# Reading an antibody interface on an actinomycete glyoxalase-family protein

A proline in a Val-Gly-Pro-Pro loop was the landmark of this site, flanked by strands and a nearby helix. The target was a glyoxalase/fosfomycin resistance/dioxygenase domain-containing protein from Actinomycetes, and the binder was an antibody Fv.

Target sequence: MTERLRIEFFPSDVDRSVAFYELLGFEVTGRSVGPPAYASVKLGDVRIGLCEAAPVDPAARTLPVGTEIVIEVDDVKQRRDEFVGRVVVLAADLVEREWGLSDFRVTDPDGYYLRFTSHR

Starting Fv: VH: QVQLVQSGAEVKKPGSSVKVSCKASGYTFTDYTIHWVRQAPGQGLEWIGVINPETGRAAYNQKFKGRATITADKSTSTAYMELSSLRSEDTAVYYCAREEYDDFGNTNLLGVWGQGTLVTVSS VL: QIQLTQSPSSLSASVGDRVTITCSASSSVSLIYWYQQKPGKAPKAWIYKTKNLESGVPSRFSGSGSGTDYTLTISSLQPEDFATYYCQQTPSKFITFGGGTKVEIK

Modelled complex:
Amino acid sequence: MTERLRIEFFPSDVDRSVAFYELLGFEVTGRSVGPPAYASVKLGDVRIGLCEAAPVDPAARTLPVGTEIVIEVDDVKQRRDEFVGRVVVLAADLVEREWGLSDFRVTDPDGYYLRFTSHR
Amino acid sequence: QVQLVQSGAEVKKPGSSVKVSCKASGYTFTDYTIHWVRQAPGQGLEWIGVINPETGRAAYNQKFKGRATITADKSTSTAYMELSSLRSEDTAVYYCAREEYDDFGNTNLLGVWGQGTLVTVSS
Amino acid sequence: QIQLTQSPSSLSASVGDRVTITCSASSSVSLIYWYQQKPGKAPKAWIYKTKNLESGVPSRFSGSGSGTDYTLTISSLQPEDFATYYCQQTPSKFITFGGGTKVEIK
């Protein structure tokens, strides 16, 4: 048996959150009307659970401290171009970092922050 | 071994209420949601609503909101569906069903069904 | 709200026939579930997440589709397959069933 990781997010609107992740290329792998409503989405080996919760005040949102979610892709520039072509608003556009990899960042509708980069 | 056993058939007059029970056995009752689905004679399936027995939270098809009440009793591992202000078009077989979960915690598959309870509404 | 239209509503077929049942959604859906129901019985879960057969379902059954158009196919109809088949999907906070497709002996 092999342990696996799944990230859980707590959106206030599961359907809106699903639509965003589908726009990023995730596929829906399961849904439940709940309560609480739930959806699971997948992009390759990246698995995210979306569990309905009360809205968070937007003014209380901050960038994460001490934790980042990093999604490694084969071609980060191509992925960035695909996202922009689908009218995804980037939180930070593609930048080549001093450690030799490039990344770009998105924020989902509930403020969850994701970084996309290339494989090492 | 997982079973859902429902209460017996009922004959009701218009304007009254009915409460159907669904007793669960063979699993941990609070780990799974229970759905209610009805089927009028010769017709298709119609979803009524769902309850999370752990929290007591329920959600309903808008068509039945205000008339349907879904509850659960953890101590007896029994879910209930009560439908008020009955009309002749509420004549149907009422099913309870358990939502199955996969390794990732959701499916919306109704995998275990009760035997059904015929509710006949006539004057 | 998303509506599921099953086609045909009924069909007559002979043992050995290839049977295809369609389930069309009014807008794009992610997953479809299928149930088999015989007269006087509760429905049985049959196909989950569009294409996965439930335990005990014969391999002559298959499911496919994406977006708005989904199918259940029986490659070689058998006597025990005469039943009504329902598709199901889950818009945000509701479960919706198709109207059903009754498969009868010709």

Binder residues are marked HC (heavy chain) or LC (light chain), and unmarked residues belong to the target. Numbering runs sequentially along each chain. All structures and binding outcomes were computed, and none was checked by experiment.

Initially, CDR-H2 met that proline, Pro35, while CDR-H3 lay over Arg31 and Ser32 and reached Arg47. The light chain covered Val28 to Gly30 and the helix residues Asp15 and Glu22. Each variant was built on and compared with the baseline, the best design so far, and substitutions were kept only where stated.

## 1. HC p.Arg57Phe + p.Ala58Arg

Predicted binding was weaker with this CDR-H2 pair. HC Arg57 had rested against Pro35, which HC Ala58 only grazed. The variant could not be placed reliably, so its contacts offered no explanation.

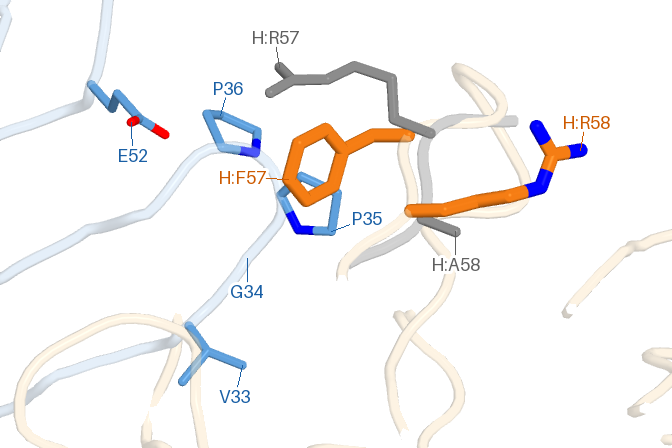
HC p.Arg57Phe + p.Ala58Arg overlaid on the baseline pose near Pro35 and Glu52, with old side chains gray, new ones orange and target residues blue. In every panel, a dashed line is a polar contact in that particular model; only those that persist from model to model count as bonds in the text.

## 2. HC p.Val50Tyr + p.Asn108Tyr

The two tyrosines were predicted to weaken binding. HC Val50 had skimmed Val33 to Pro35, while HC Asn108 in CDR-H3 had hydrogen-bonded to the backbone of Arg31 and Val33. Crowding by the rings was plausible, but no dependable pose emerged to support it.

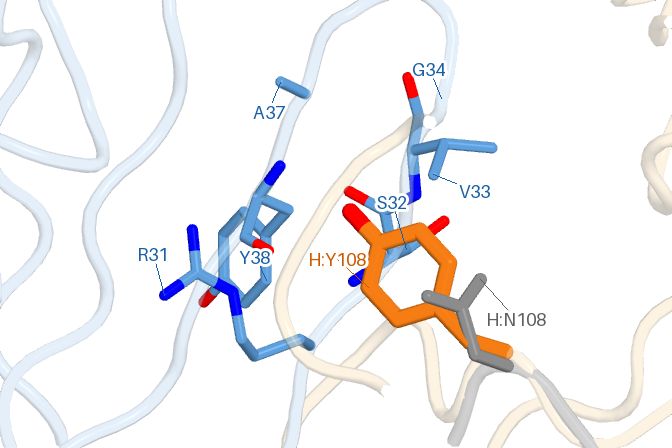
HC p.Asn108Tyr overlaid on the baseline pose near Arg31, Ser32 and Val33.

## 3. HC p.Asn106Pro

Predicted binding was much stronger, and this became the baseline. The CDR-H3 asparagine had leaned on Ser32; proline kept that contact and added Tyr38, whose aromatic ring is a natural partner for it. HC Asp103 gained a salt bridge to Arg47, although hydrogen bonds from HC Asn108 to the Arg31 backbone and from the LC Ser92 backbone to Asp15 were lost. The loop may have settled into a better overall fit.

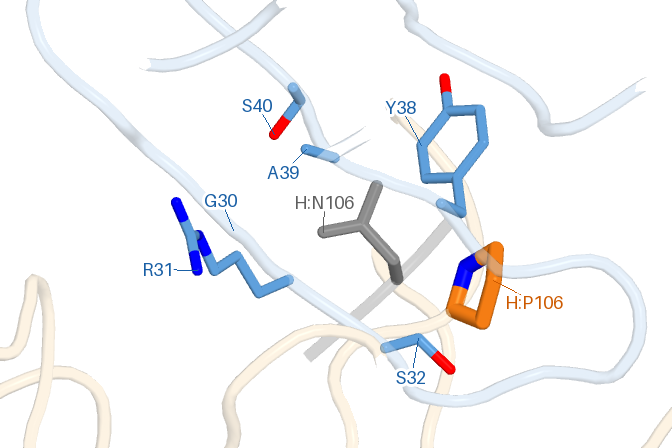
HC p.Asn106Pro beside Ser32 and Tyr38.

## 4. LC p.Pro91Thr + p.Phe94Ser

This CDR-L3 pair was predicted to strengthen binding and was carried forward. Both positions stayed peripheral: LC Thr91 brushed Asp15 and Ser32 as well as Arg31 and Val33, and LC Ser94 grazed Val33 as phenylalanine had. Between them, LC Ser92 recovered its backbone hydrogen bond to Asp15, perhaps because the loop adjusted. The HC Asp103 salt bridge disappeared. Neither substitution could be credited alone.

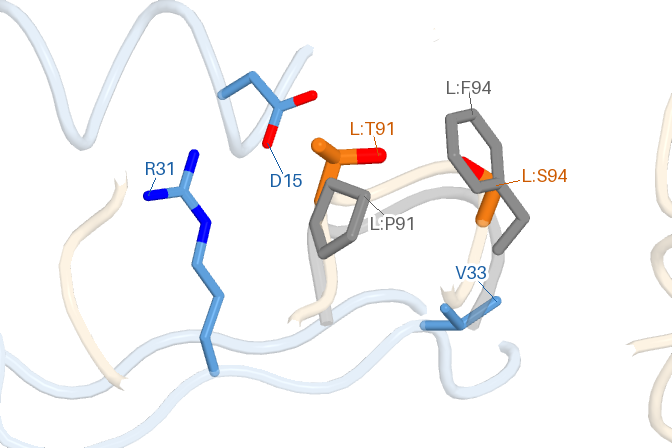
LC p.Pro91Thr + p.Phe94Ser near Asp15, Arg31 and Val33.

## 5. LC p.Ser30Gly + p.Leu31His

Changing these CDR-L1 neighbours weakened predicted binding. LC Ser30 had hydrogen-bonded to Glu22 and Arg31 and touched Val28, whereas glycine held no lasting contact. LC His31 lay against Thr29 where leucine had covered Gly30. Losing the serine hydroxyl was a likely cost, though it was not tested separately.

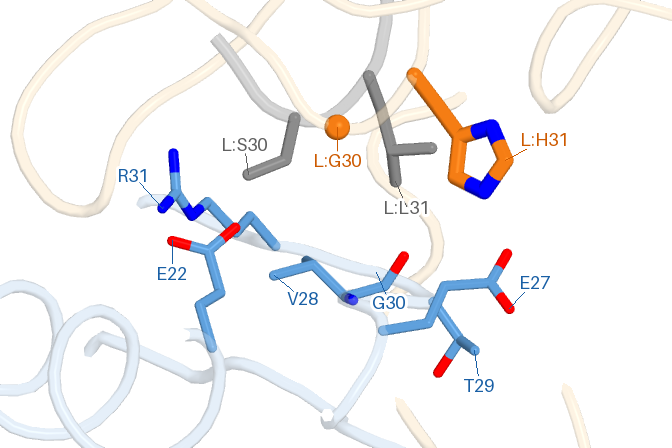
LC p.Ser30Gly + p.Leu31His near Glu22 and Val28 to Arg31.

## 6. LC p.Ser92Arg

Arginine here was predicted to weaken binding. Serine had touched Val14 and bonded to Asp15 through both backbone and side chain. Arginine kept the backbone bond and lay against Asp15 without forming a salt bridge. A short hydroxyl apparently suited this carboxylate better than a long, positively charged chain.

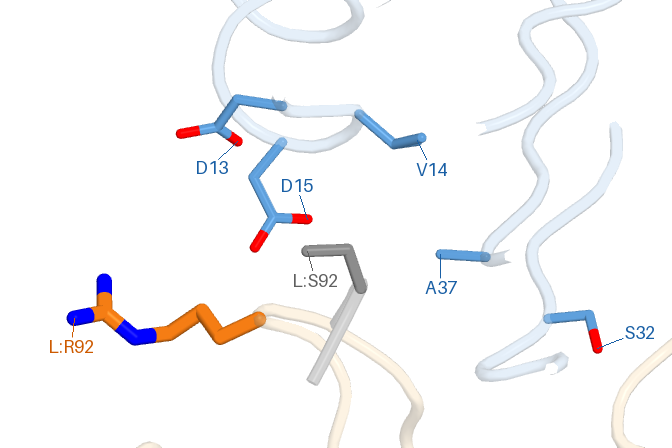
LC p.Ser92Arg beside Asp13, Val14 and Asp15.

## 7. HC p.Val50Ile

Predicted binding was weaker after this conservative CDR-H2 substitution. Valine by now sat against Pro35, while isoleucine contacted Val33 and Gly34 instead. HC Arg57 lost its salt bridge to Glu52 as HC Asp103 regained its own to Arg47. The extra bulk may have shifted how the target loop was seated.

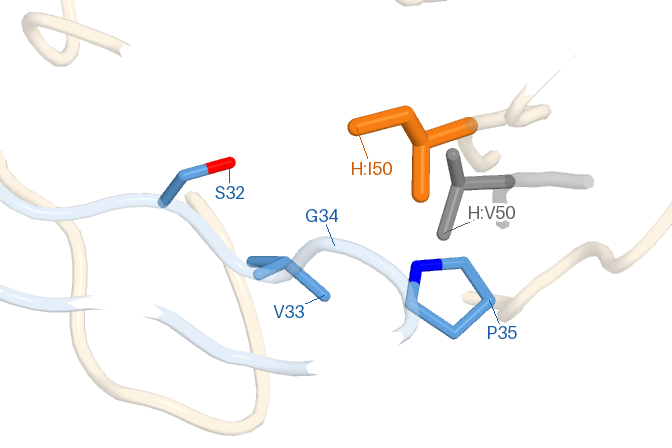
HC p.Val50Ile beside Val33, Gly34 and Pro35.

## 8. HC p.Ala58Tyr

Predicted binding was essentially unchanged. Tyrosine, like alanine, only grazed Pro35, suggesting that this CDR-H2 position had room for a ring but little to offer it.

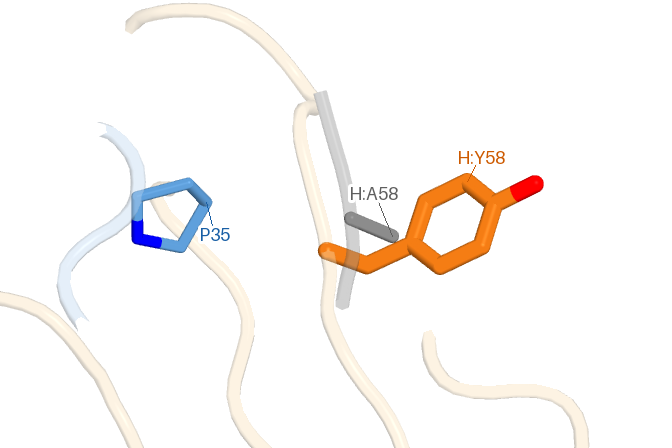
HC p.Ala58Tyr near Pro35.

## 9. HC p.Glu99Arg + LC p.Ser92Arg

Together, these arginines weakened predicted binding. HC Arg99 hydrogen-bonded to Ser32 as glutamate had. LC Arg92 formed salt bridges with Asp13 and Glu52 but lacked serine's side-chain bond to Asp15. Amid other rearrangements, HC Trp47 left Val33, and HC Phe104 traded Arg6 and Arg47 for Thr29. The new charge pairs seemingly did not repay those losses.

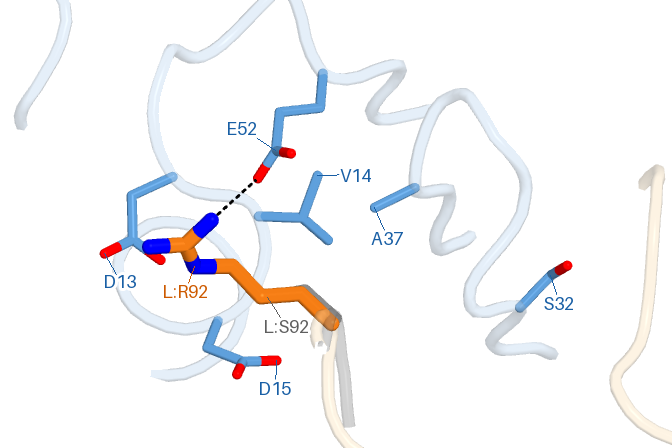
LC p.Ser92Arg near Asp13, Asp15 and Glu52.

## 10. LC p.Thr90Phe + p.Thr91Ser

This CDR-L3 variant had weaker predicted binding. LC Thr90 had rested on Ser32, whereas phenylalanine met Arg31, and HC Val50 lost contact with Pro35. LC Ser91 kept threonine's glancing contacts. The bulky ring was the likelier cause, but the pair left that unproven.

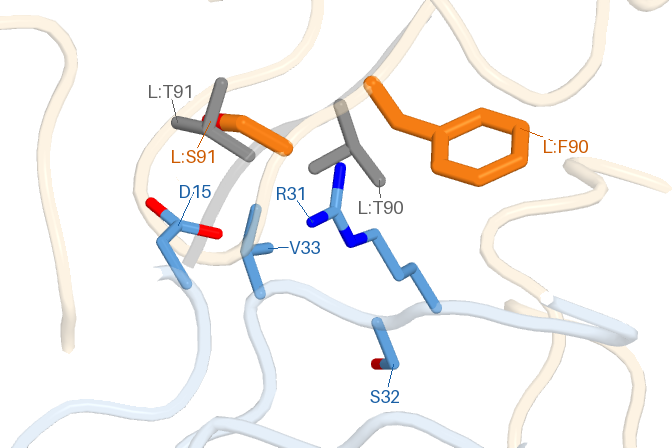
LC p.Thr90Phe + p.Thr91Ser near Asp15, Arg31 and Ser32.

## 11. HC p.Pro106Arg

Predicted binding held about level. Arginine retained the Ser32 contact and exchanged Tyr38 packing for a hydrogen bond to the Pro36 backbone. Proline's ring was therefore not essential in the models; each residue may have outdone asparagine by finding a partner beyond Ser32.

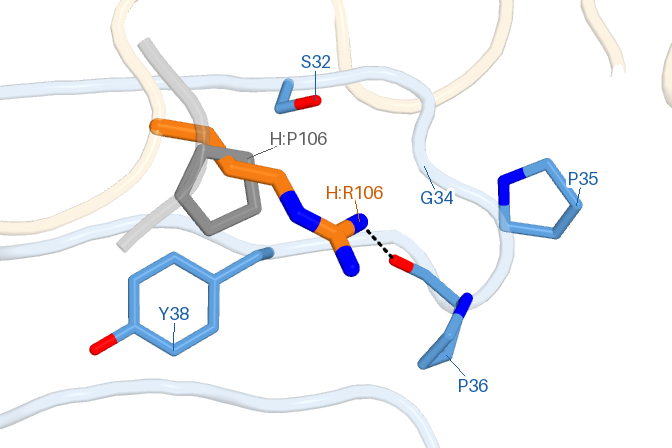
HC p.Pro106Arg near Ser32, Pro36 and Tyr38.

## 12. HC p.Asn108Gly + LC p.Ser94Glu

Predicted binding was stronger, making this the new baseline. HC Asn108 had by now only packed against Arg31, and glycine just skimmed Arg31 and Ser32. LC Glu94 remained at the fringe of Val33. The HC Asp103 salt bridge to Arg47 returned, while LC Ser92 slipped off Val14. Glycine may have eased the CDR-H3 conformation, but the direct contacts explained little and the two effects were not separated.

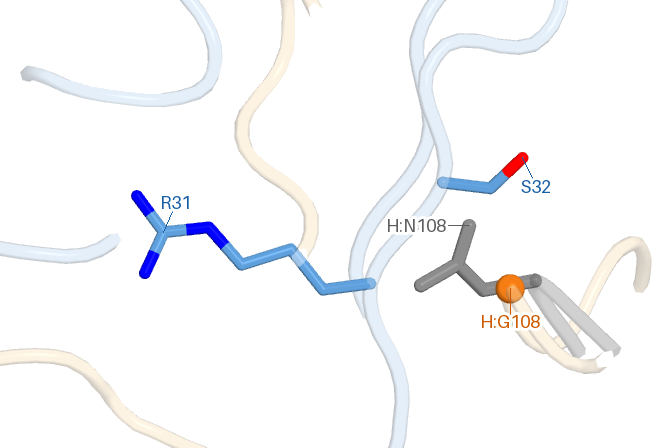
HC p.Asn108Gly beside Arg31 and Ser32.

## 13. HC p.Phe104Met + LC p.Ile95Val

This pair made little difference to predicted binding. HC Phe104 in CDR-H3 had spread across Arg6, Tyr38, Ser40, Arg47 and Gly49. Methionine, also hydrophobic, preserved packing on Arg6, Ser40 and Arg47, plus the backbone hydrogen bond to Tyr38. LC position 95 scarcely reached Val33 either way.

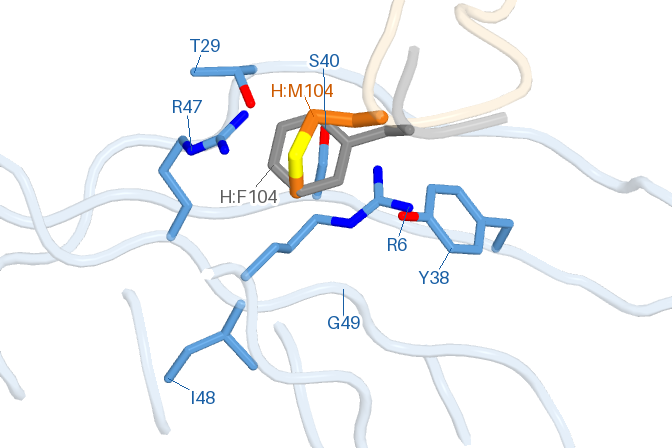
HC p.Phe104Met among Arg6, Tyr38, Ser40 and Arg47.

## 14. HC p.Gly105Val

Valine left predicted binding about the same. It pressed against Tyr38, which glycine had only brushed. However, HC Asp103 lost its bonds to Arg6 and Arg47, and HC Phe104 came away from Arg6, so gains and losses may have cancelled.

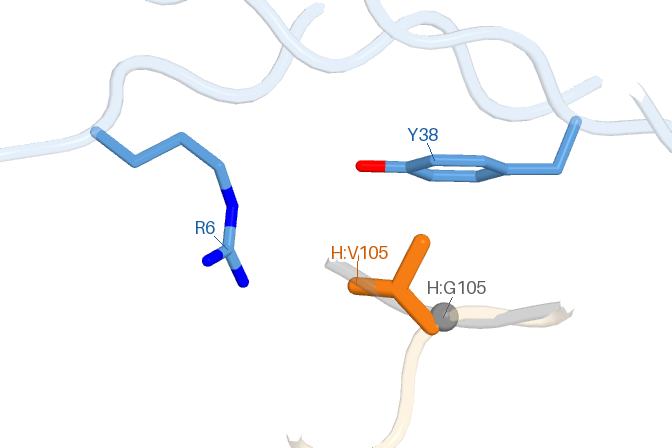
HC p.Gly105Val near Arg6 and Tyr38.

## 15. HC p.Phe104Asn

No clear change in predicted binding followed. The ring's broad packing and the backbone bond to Tyr38 gave way to a hydrogen bond with Arg47, and the HC Asp103 salt bridge was lost. The contacts did not explain why giving up so much cost so little.

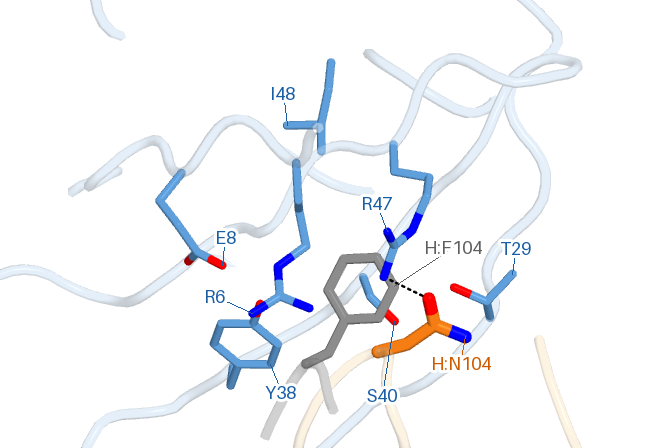
HC p.Phe104Asn near Tyr38, Ser40 and Arg47.

## 16. HC p.Thr33Asn + p.Phe104Asp

Predicted binding was comparable to the baseline. In CDR-H1, HC Asn33 hydrogen-bonded to the backbone of Gly34, which threonine had hardly reached. HC Asp104 bonded to Thr29 and formed a salt bridge with Arg47, while HC Asp103 lost its own. Polar contacts may have stood in for the aromatic packing.

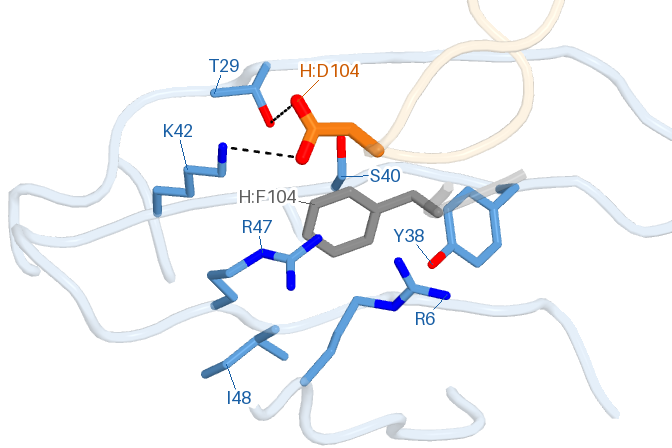
HC p.Phe104Asp near Thr29, Tyr38 and Arg47.

## 17. HC p.Gly108Arg

This substitution was predicted to weaken binding greatly. Glycine had sat near Arg31 and Ser32, but arginine found no stable partner, and the HC Asp103 salt bridge broke. A long cation probably fitted poorly beside Arg31. A size limit would also be consistent with the tyrosine in variant 2.

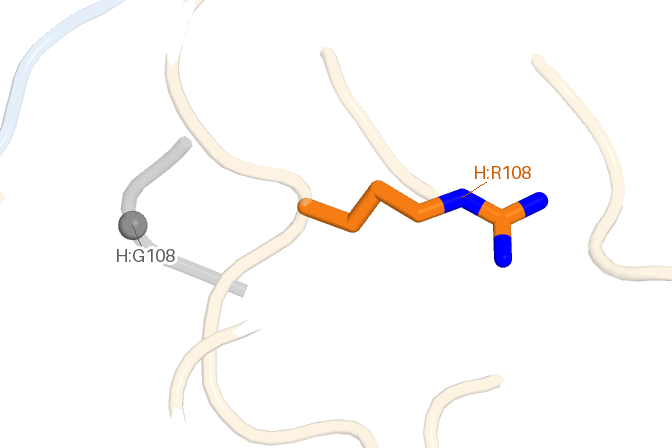
HC p.Gly108Arg with the old binder overlaid on the new pose and no target residue close enough to draw.

## The best design and what the predictions favored

Variant 12 was the best overall, with much stronger predicted binding than the start and an interface modelled with moderate confidence. Relative to the start, it carried HC p.Asn106Pro + p.Asn108Gly and LC p.Pro91Thr + p.Phe94Glu.

Final Fv: VH: QVQLVQSGAEVKKPGSSVKVSCKASGYTFTDYTIHWVRQAPGQGLEWIGVINPETGRAAYNQKFKGRATITADKSTSTAYMELSSLRSEDTAVYYCAREEYDDFGPTGLLGVWGQGTLVTVSS VL: QIQLTQSPSSLSASVGDRVTITCSASSSVSLIYWYQQKPGKAPKAWIYKTKNLESGVPSRFSGSGSGTDYTLTISSLQPEDFATYYCQQTTSKEITFGGGTKVEIK

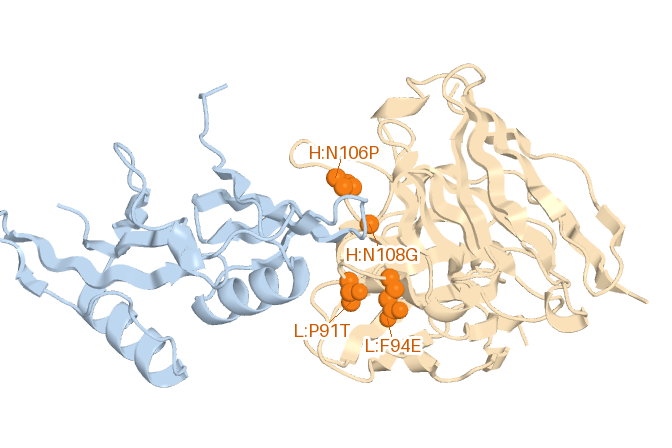
The final complex, with the target pale blue, the binder pale orange and side chains that differ from the start as orange spheres.

Over Arg31, Ser32 and Tyr38, the predictions favored proline or arginine at HC 106 and minimal bulk at HC 108, where glycine succeeded alongside LC Glu94. HC Glu99 and LC Thr90 met Ser32. HC Phe104 covered a broad patch, yet hydrophobic, polar and acidic replacements were tolerated, and the neighbouring salt bridge to Arg47 did not track the outcomes.

Around the Pro35 loop, the preferred arrangement used HC Trp47 and a compact HC Val50 for packing, HC Asn52 for a bond to the target backbone, and HC Arg57 to reach Glu52. Toward the helix, the models favored small hydroxyl residues: LC Ser30 at Glu22 and LC Ser92 at Asp15, with LC Thr91 next door.

The clearest choices to avoid were arginine at HC 108 or LC 92 and extra bulk at HC 50. Paired substitutions also argued against a ring at LC 90 and against replacing LC Ser30 and Leu31. At these closely fitted positions, predicted binding favored compact side chains over larger ones, even when the larger ones offered a complementary charge.